Interviewer: The target is a nuclear transport factor 2 family protein from Burkholderia stagnalis.

Target sequence: MVLSSDALYTRQIRAYLRELERGDVAAICALFAPDARIHSPFLGWMHPEAFFAKVDAASGQSRITPIDICASTTGARRATAYFVYDWGLKDGTAVTFECVDVFEFDEHGRIVKMIILYDTHPLRSTVGDKYA

Starting binder: GKKEEEKKLEEEEQELLSILEFLLEFFAQRFGDEEAARKLNRMIQSGDPDAEEFLEKIVEKYESEDPEYMEALRKAYEKLKEVRKKKKELEESQ

Here is the predicted structure of the unmutated complex.
Amino acid sequence: MVLSSDALYTRQIRAYLRELERGDVAAICALFAPDARIHSPFLGWMHPEAFFAKVDAASGQSRITPIDICASTTGARRATAYFVYDWGLKDGTAVTFECVDVFEFDEHGRIVKMIILYDTHPLRSTVGDKYA
Amino acid sequence: GKKEEEKKLEEEEQELLSILEFLLEFFAQRFGDEEAARKLNRMIQSGDPDAEEFLEKIVEKYESEDPEYMEALRKAYEKLKEVRKKKKELEESQ
């Protein structure tokens, strides 16, 4: 049986979310192509090893709850993940965020780019109430 | 020995700096105050002596909206201060 490209990309994203929850930096980085780049709005463009070393340094235990994984409708090697990130700090404090990540892939299913999209989640909710 | 203690304190400082950097990234997202988040992060990373005063202004501004989050930020900063104090004391004992 031959997997569709979308099935391959969604499998890769599920693996990413599992390894992110486990905090296994080597396993996370193995999903990325050698020259891959990650963009964080606050941190800018980073190599995966550098980015996940910072995540690991800050993190104790985390829980990742996937909400949805969406394939591209354009034929691009792209998919998105929408999930809840219950981020556990090393001191045991928990902080919860909803995250959207956009992934681009090479022809082998390795991640070549990951763009972290977040918004002013609490502010957007408040503003929406104001204008509803 | 002193070398082992220096390595442990350096590792602890880097962990706390990473914690604070991500807390401030999520602060910017959560409260929509990216400029304050970036300024405080730069002050903390550089060891600016006014960092504590600026942090307390941020905490005072947002405490009523999310007291648990502000406590996490304050706690991480206080731990960083303790680690930096221990590092300075260790350097002076050499």

Designer: Every structure and binding outcome here is predicted, not measured.

Interviewer: What does E15N do in the binder's first helix?

Designer: It is predicted to boost binding, so it stays. Asparagine lies against the target's A57 and K90, as glutamate did, while binder I19 gains contact with target D91. Shedding a negative charge near that aspartate may help.

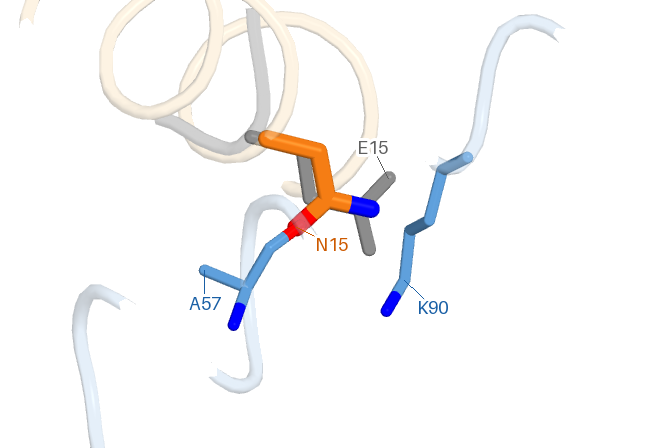
E15N beside target A57 and K90, with the old side chain gray, the new one orange and target residues blue. Dashes in these pictures mark polar contacts in a single prediction; the text follows the consensus of the predictions, so the two can differ.

Interviewer: And K79L, in the fourth helix?

Designer: The prediction is essentially unchanged, and K79 remains. Leucine still touches the target's D91 but cannot hydrogen-bond to its backbone as lysine did. Binder K75 takes up that role, perhaps compensating.

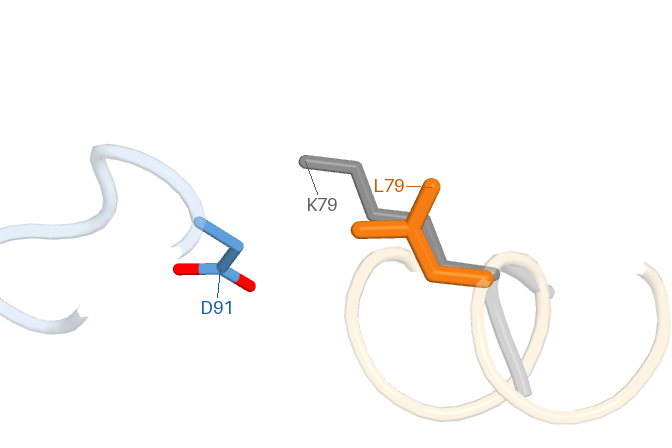
K79L with target D91.

Interviewer: What about F22Y, back in the first helix?

Designer: It comes out far behind in the prediction, with no reliable placement on the target. F22 nestles among the target's L43, F51, K54, V55, A58 and W87. That largely hydrophobic pocket probably cannot accommodate an added hydroxyl, which needs room and a polar partner.

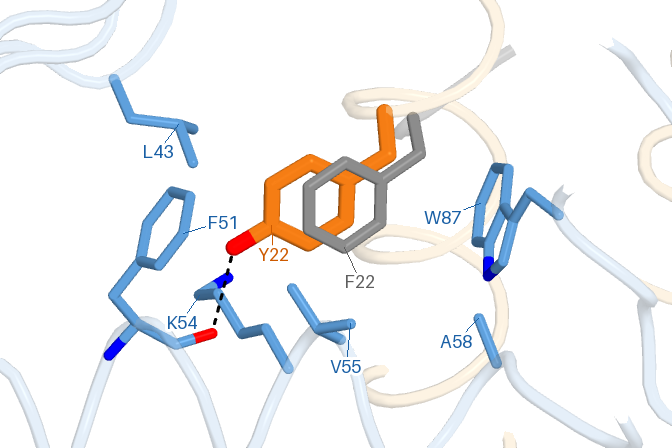
F22Y amid target L43, F51, K54, V55, A58 and W87.

Interviewer: Suppose I19Y, F22L, R30S and R38L go in together.

Designer: That candidate is far inferior by the score, and its binding geometry is uncertain. It changes I19, which leans on target A58, L89 and D91, removes the pocket's aromatic ring, and shortens the peripheral R30. In the second helix, leucine cannot reproduce R38's hydrogen bonds to the backbone of target P41 and F42. The blame cannot be apportioned.

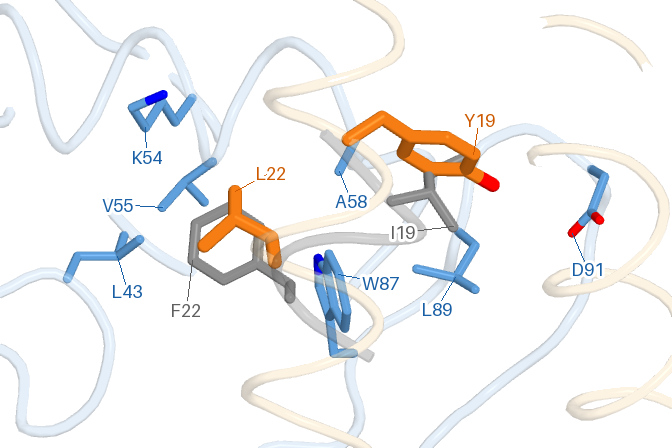
F22L and I19Y with target residues including A58, W87 and L89.

Interviewer: How does S18E fare?

Designer: It is predicted to bind much more weakly, and no convincing complex forms. The serine only grazes the target's K54, A57 and A58. My inference is that a longer, charged side chain does not fit so close to that helix, despite the nearby lysine.

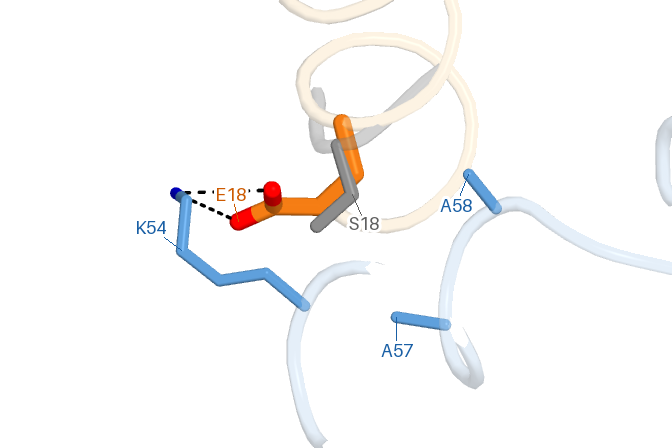
S18E near target K54, A57 and A58.

Interviewer: Take L24Y, R30M, E65G and K79E as a set.

Designer: They are predicted to diminish binding. Y24 keeps leucine's contact with target F42, M30 settles against target T120 and R124, and G65 hardly reaches the target. But E79 replaces a hydrogen bond to target D91's backbone with a like charge beside that aspartate. Repulsion is plausible, though binder L23 also loses target L89, and binder R38 its bond to target P41.

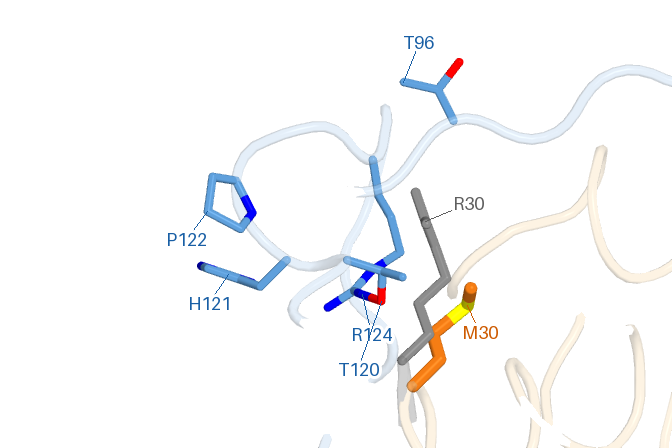
R30M near target T120, P122 and R124.

Interviewer: What happens with A72K, in the fourth helix?

Designer: It comes out ahead in the prediction and joins E15N in the best design so far. Alanine simply touched the target's T93. Lysine keeps that contact and reaches A94's backbone, where its amine can donate a hydrogen bond, a likely source of the gain.

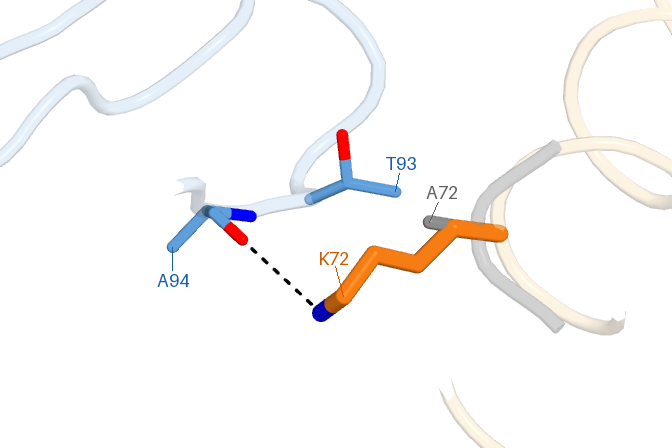
A72K with target T93 and A94.

Interviewer: And R30Q, in the first helix?

Designer: It is level by the score, so arginine stays. A backbone hydrogen bond to the target's T120 gives way to one with H121, suggesting that this edge can rearrange at little cost.

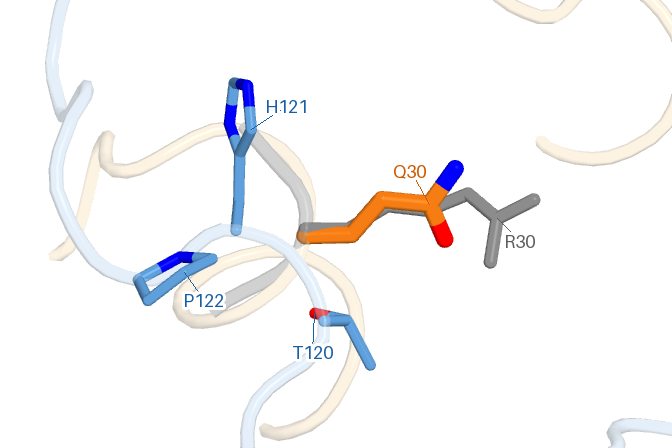
R30Q near target T120, H121 and P122.

Interviewer: What about F22L, E25D, F26L and R38M?

Designer: The candidate is far inferior by the score. L22 loses the target's L43 and A58, and L26 loses W87 and V95. The shorter D25 still hydrogen-bonds to target S40, but no longer to Y118 or the F42 backbone. M38 touches target F42 without arginine's backbone bonds. Packing and polar contacts thin out together, so no single cause emerges.

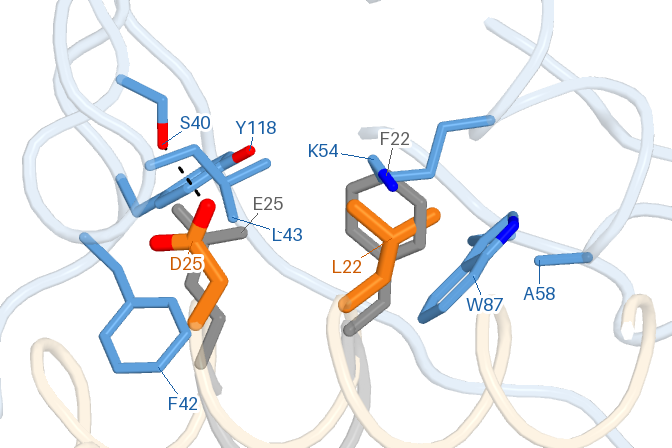
E25D and F22L with target residues including S40, W87 and Y118.

Interviewer: Suppose F22L comes with F26V, Q29R and N41D instead.

Designer: Predicted binding is much weaker, and the binder shifts. L22 again loses target L43 and A58, while V26 gives up V95 and Y118. R29 adds target F97 to its contact with Y118, and D41 stays against target F42. Underfilled hydrophobic space is a reasonable suspicion, though nothing isolates it.

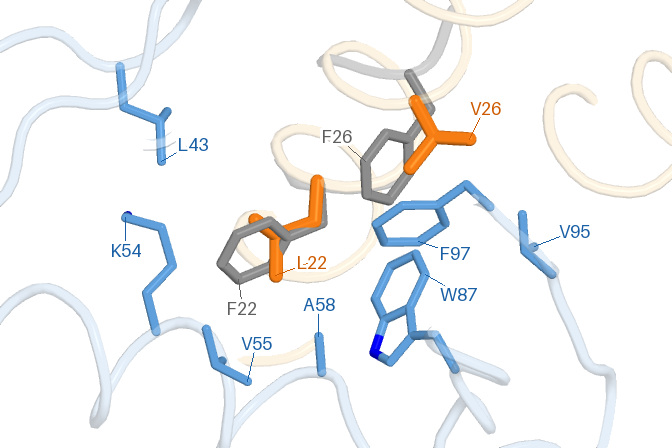
F22L and F26V with target residues including L43, W87, V95 and F97.

Interviewer: How about E10K, I19T, F26I and Q29V?

Designer: This candidate is predicted to bind more tightly and becomes the best design so far. T19 retains target A58 and L89, and its hydroxyl can explain a new hydrogen bond to A58's backbone. I26 drops target Y118 but keeps W87, V95 and F97, so a branched aliphatic side chain can serve here. V29 adds target T120 to Y118, while K10 makes no lasting contact. Binder K72 loses its hold on target T93 and A94. The credit belongs to the group.

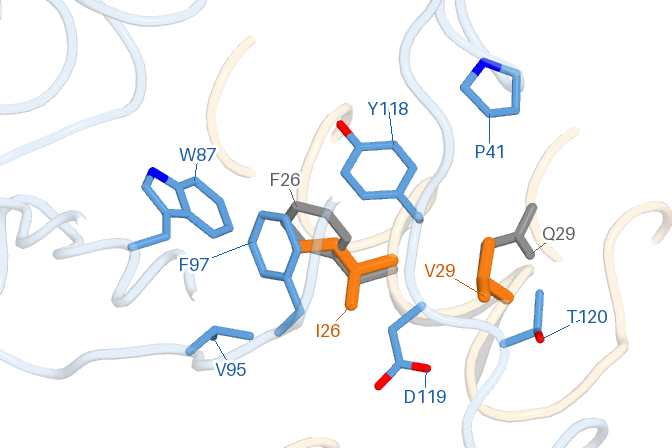
F26I and Q29V with target residues including W87, F97, Y118 and T120.

Interviewer: What do N15Y, T19Y, E25W and R38L do?

Designer: They are predicted to diminish binding sharply. Y15 only brushes target A57, and Y19 trades its bond to A58 for one to D91. W25 spreads across the target's aromatic residues and still bonds to Y118, but loses glutamate's hydrogen bonds to S40 and F42. L38 also forfeits arginine's backbone bonds. The binder moves, suggesting that added bulk does not replace well-placed polar groups.

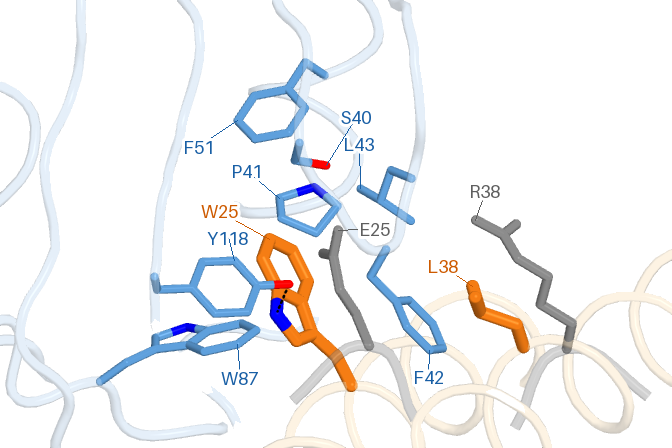
E25W and R38L with target residues including S40, P41, F42 and Y118.

Interviewer: And N15S, R30Q, R38Q and K72R?

Designer: They draw even in the prediction and are not kept. S15 hydrogen-bonds to target A57's backbone, Q30 switches from target T96 to R124, and R72 bonds to target T93 and A94. Q38 retains the bond to target F42's backbone, though not P41's. Binder T19 meanwhile loses target A58, so gains and losses may cancel.

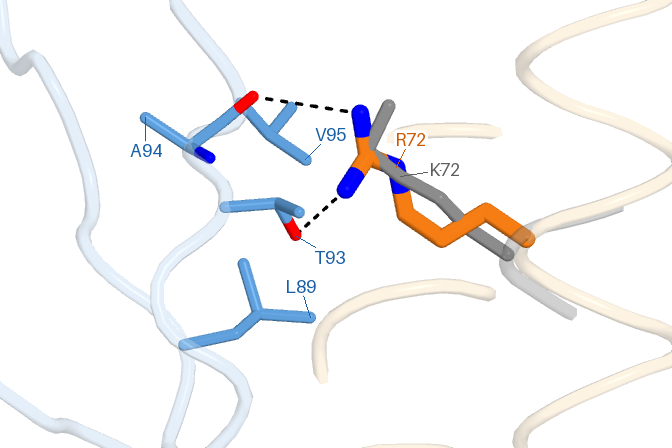
K72R near target L89, T93, A94 and V95.

Interviewer: What about L23I, L24F, E25D and K79F?

Designer: The candidate falls far behind in the prediction, without a dependable docking arrangement. Previously, L23 lay against target W87 and L89, L24 against F42, and K79 scarcely met D91. Shortening E25 could break its hydrogen-bond network, as in the earlier aspartate candidate, but neither case tests that substitution alone.

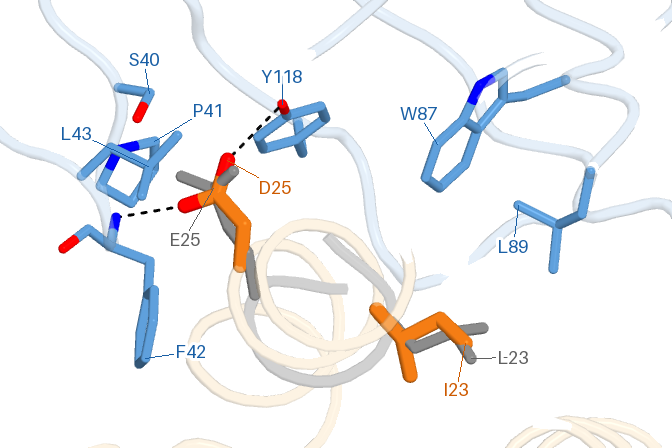
E25D and L23I with target residues including S40, W87, L89 and Y118.

Interviewer: Does R30Q alone matter in the current background?

Designer: Predicted binding holds steady, and R30 is retained. Glutamine gives up arginine's hydrogen bond to target T96's backbone and only skims the surface, so that bond appears dispensable.

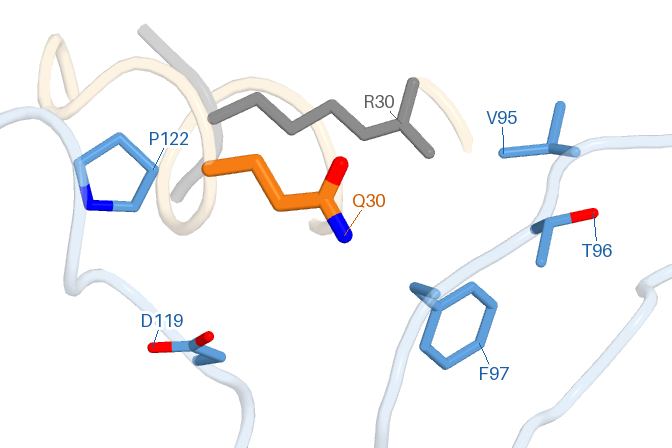
R30Q near target T96, F97 and D119.

Interviewer: Consider S18V, E21L, L23K and I26A.

Designer: Together they are far inferior by the score, and the binder is displaced. V18 moves from target A58 to K54, while L21 gives up glutamate's salt bridge to that lysine. K23 gains a salt bridge to target D91 and a hydrogen bond to T93 but leaves W87. A26 keeps only target V95. The new polar contacts apparently cannot offset the losses.

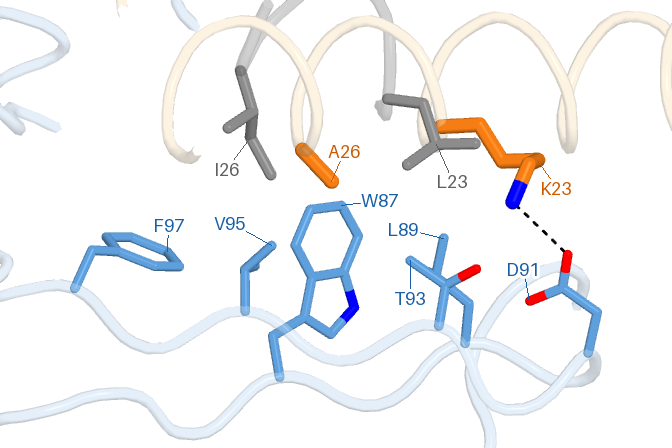
L23K and I26A with target residues including W87, D91, V95 and F97.

Interviewer: What does N41L do in the second helix?

Designer: It makes no real difference to the score and is left out. Leucine rests against the target's F42 just as asparagine did, so extra hydrophobicity here seems to offer little.

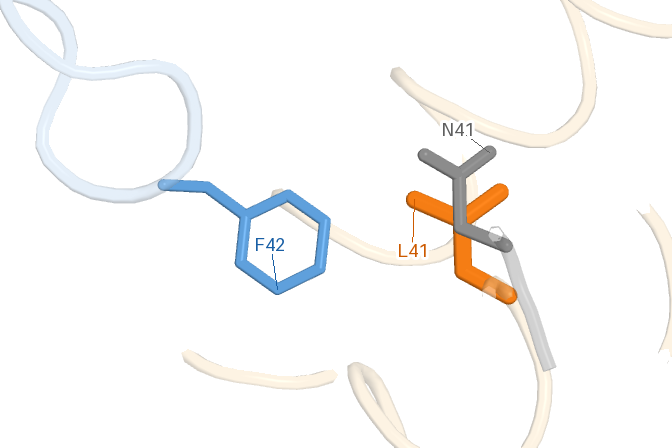
N41L against target F42.

Interviewer: And K75H, in the fourth helix?

Designer: Predicted binding is about the same, so lysine stays. It had no stable target contact, and histidine merely skirts the target's D91.

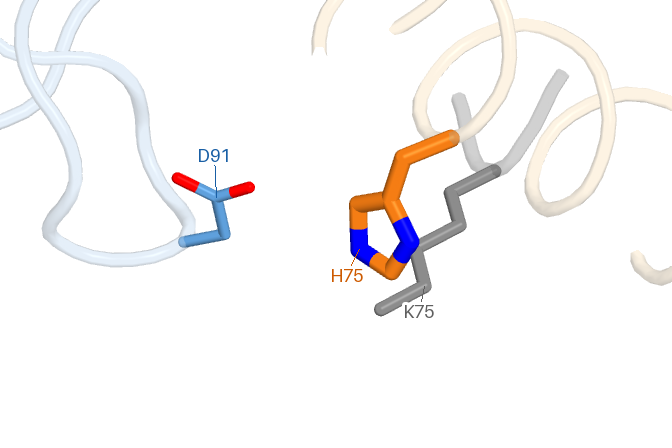
K75H near target D91.

Interviewer: Which design is best overall?

Designer: The one carrying E10K, E15N, I19T, F26I, Q29V and A72K. It is far superior to the start by the score, with a confidently predicted interface.

Final binder: GKKEEEKKLKEEEQNLLSTLEFLLEIFAVRFGDEEAARKLNRMIQSGDPDAEEFLEKIVEKYESEDPEYMEKLRKAYEKLKEVRKKKKELEESQ

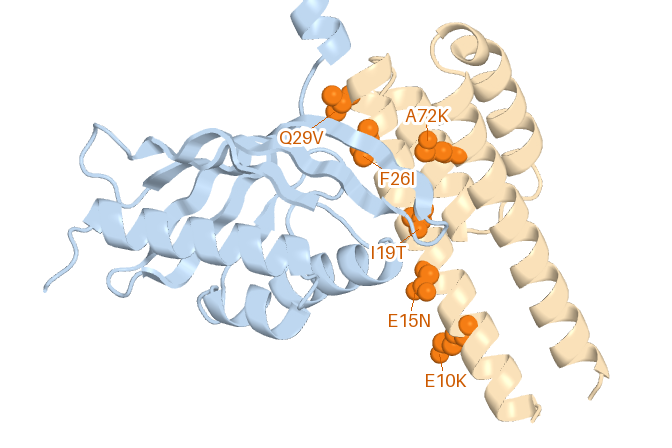
The final complex, with the target pale blue, the binder pale orange and side chains that differ from the start as orange spheres.

Interviewer: What does this target want from a binder?

Designer: The predictions favor a first helix with phenylalanine at 22 in the pocket lined by target L43, F51, V55 and W87. Beside it, hydrophobic L23, I26 and V29 cover the target's strands. The favored polar partners are binder E25 for target S40, F42 and Y118, binder E21 for target K54, and a hydrogen-bond donor at 38 for target F42's backbone. Evidence for these, apart from F22, comes from grouped substitutions.

Near target A57 and A58, the predictions prefer compact polar side chains: binder N15, S18 and T19. Lysine beats alanine at 72, while binder positions 30, 41, 75 and 79 tolerate some change.

The clearest things to avoid are tyrosine at 22 and glutamate at 18. More tentatively, the predictions disfavor shrinking F22, replacing E25, cutting 26 down to alanine, and placing an acid beside target D91.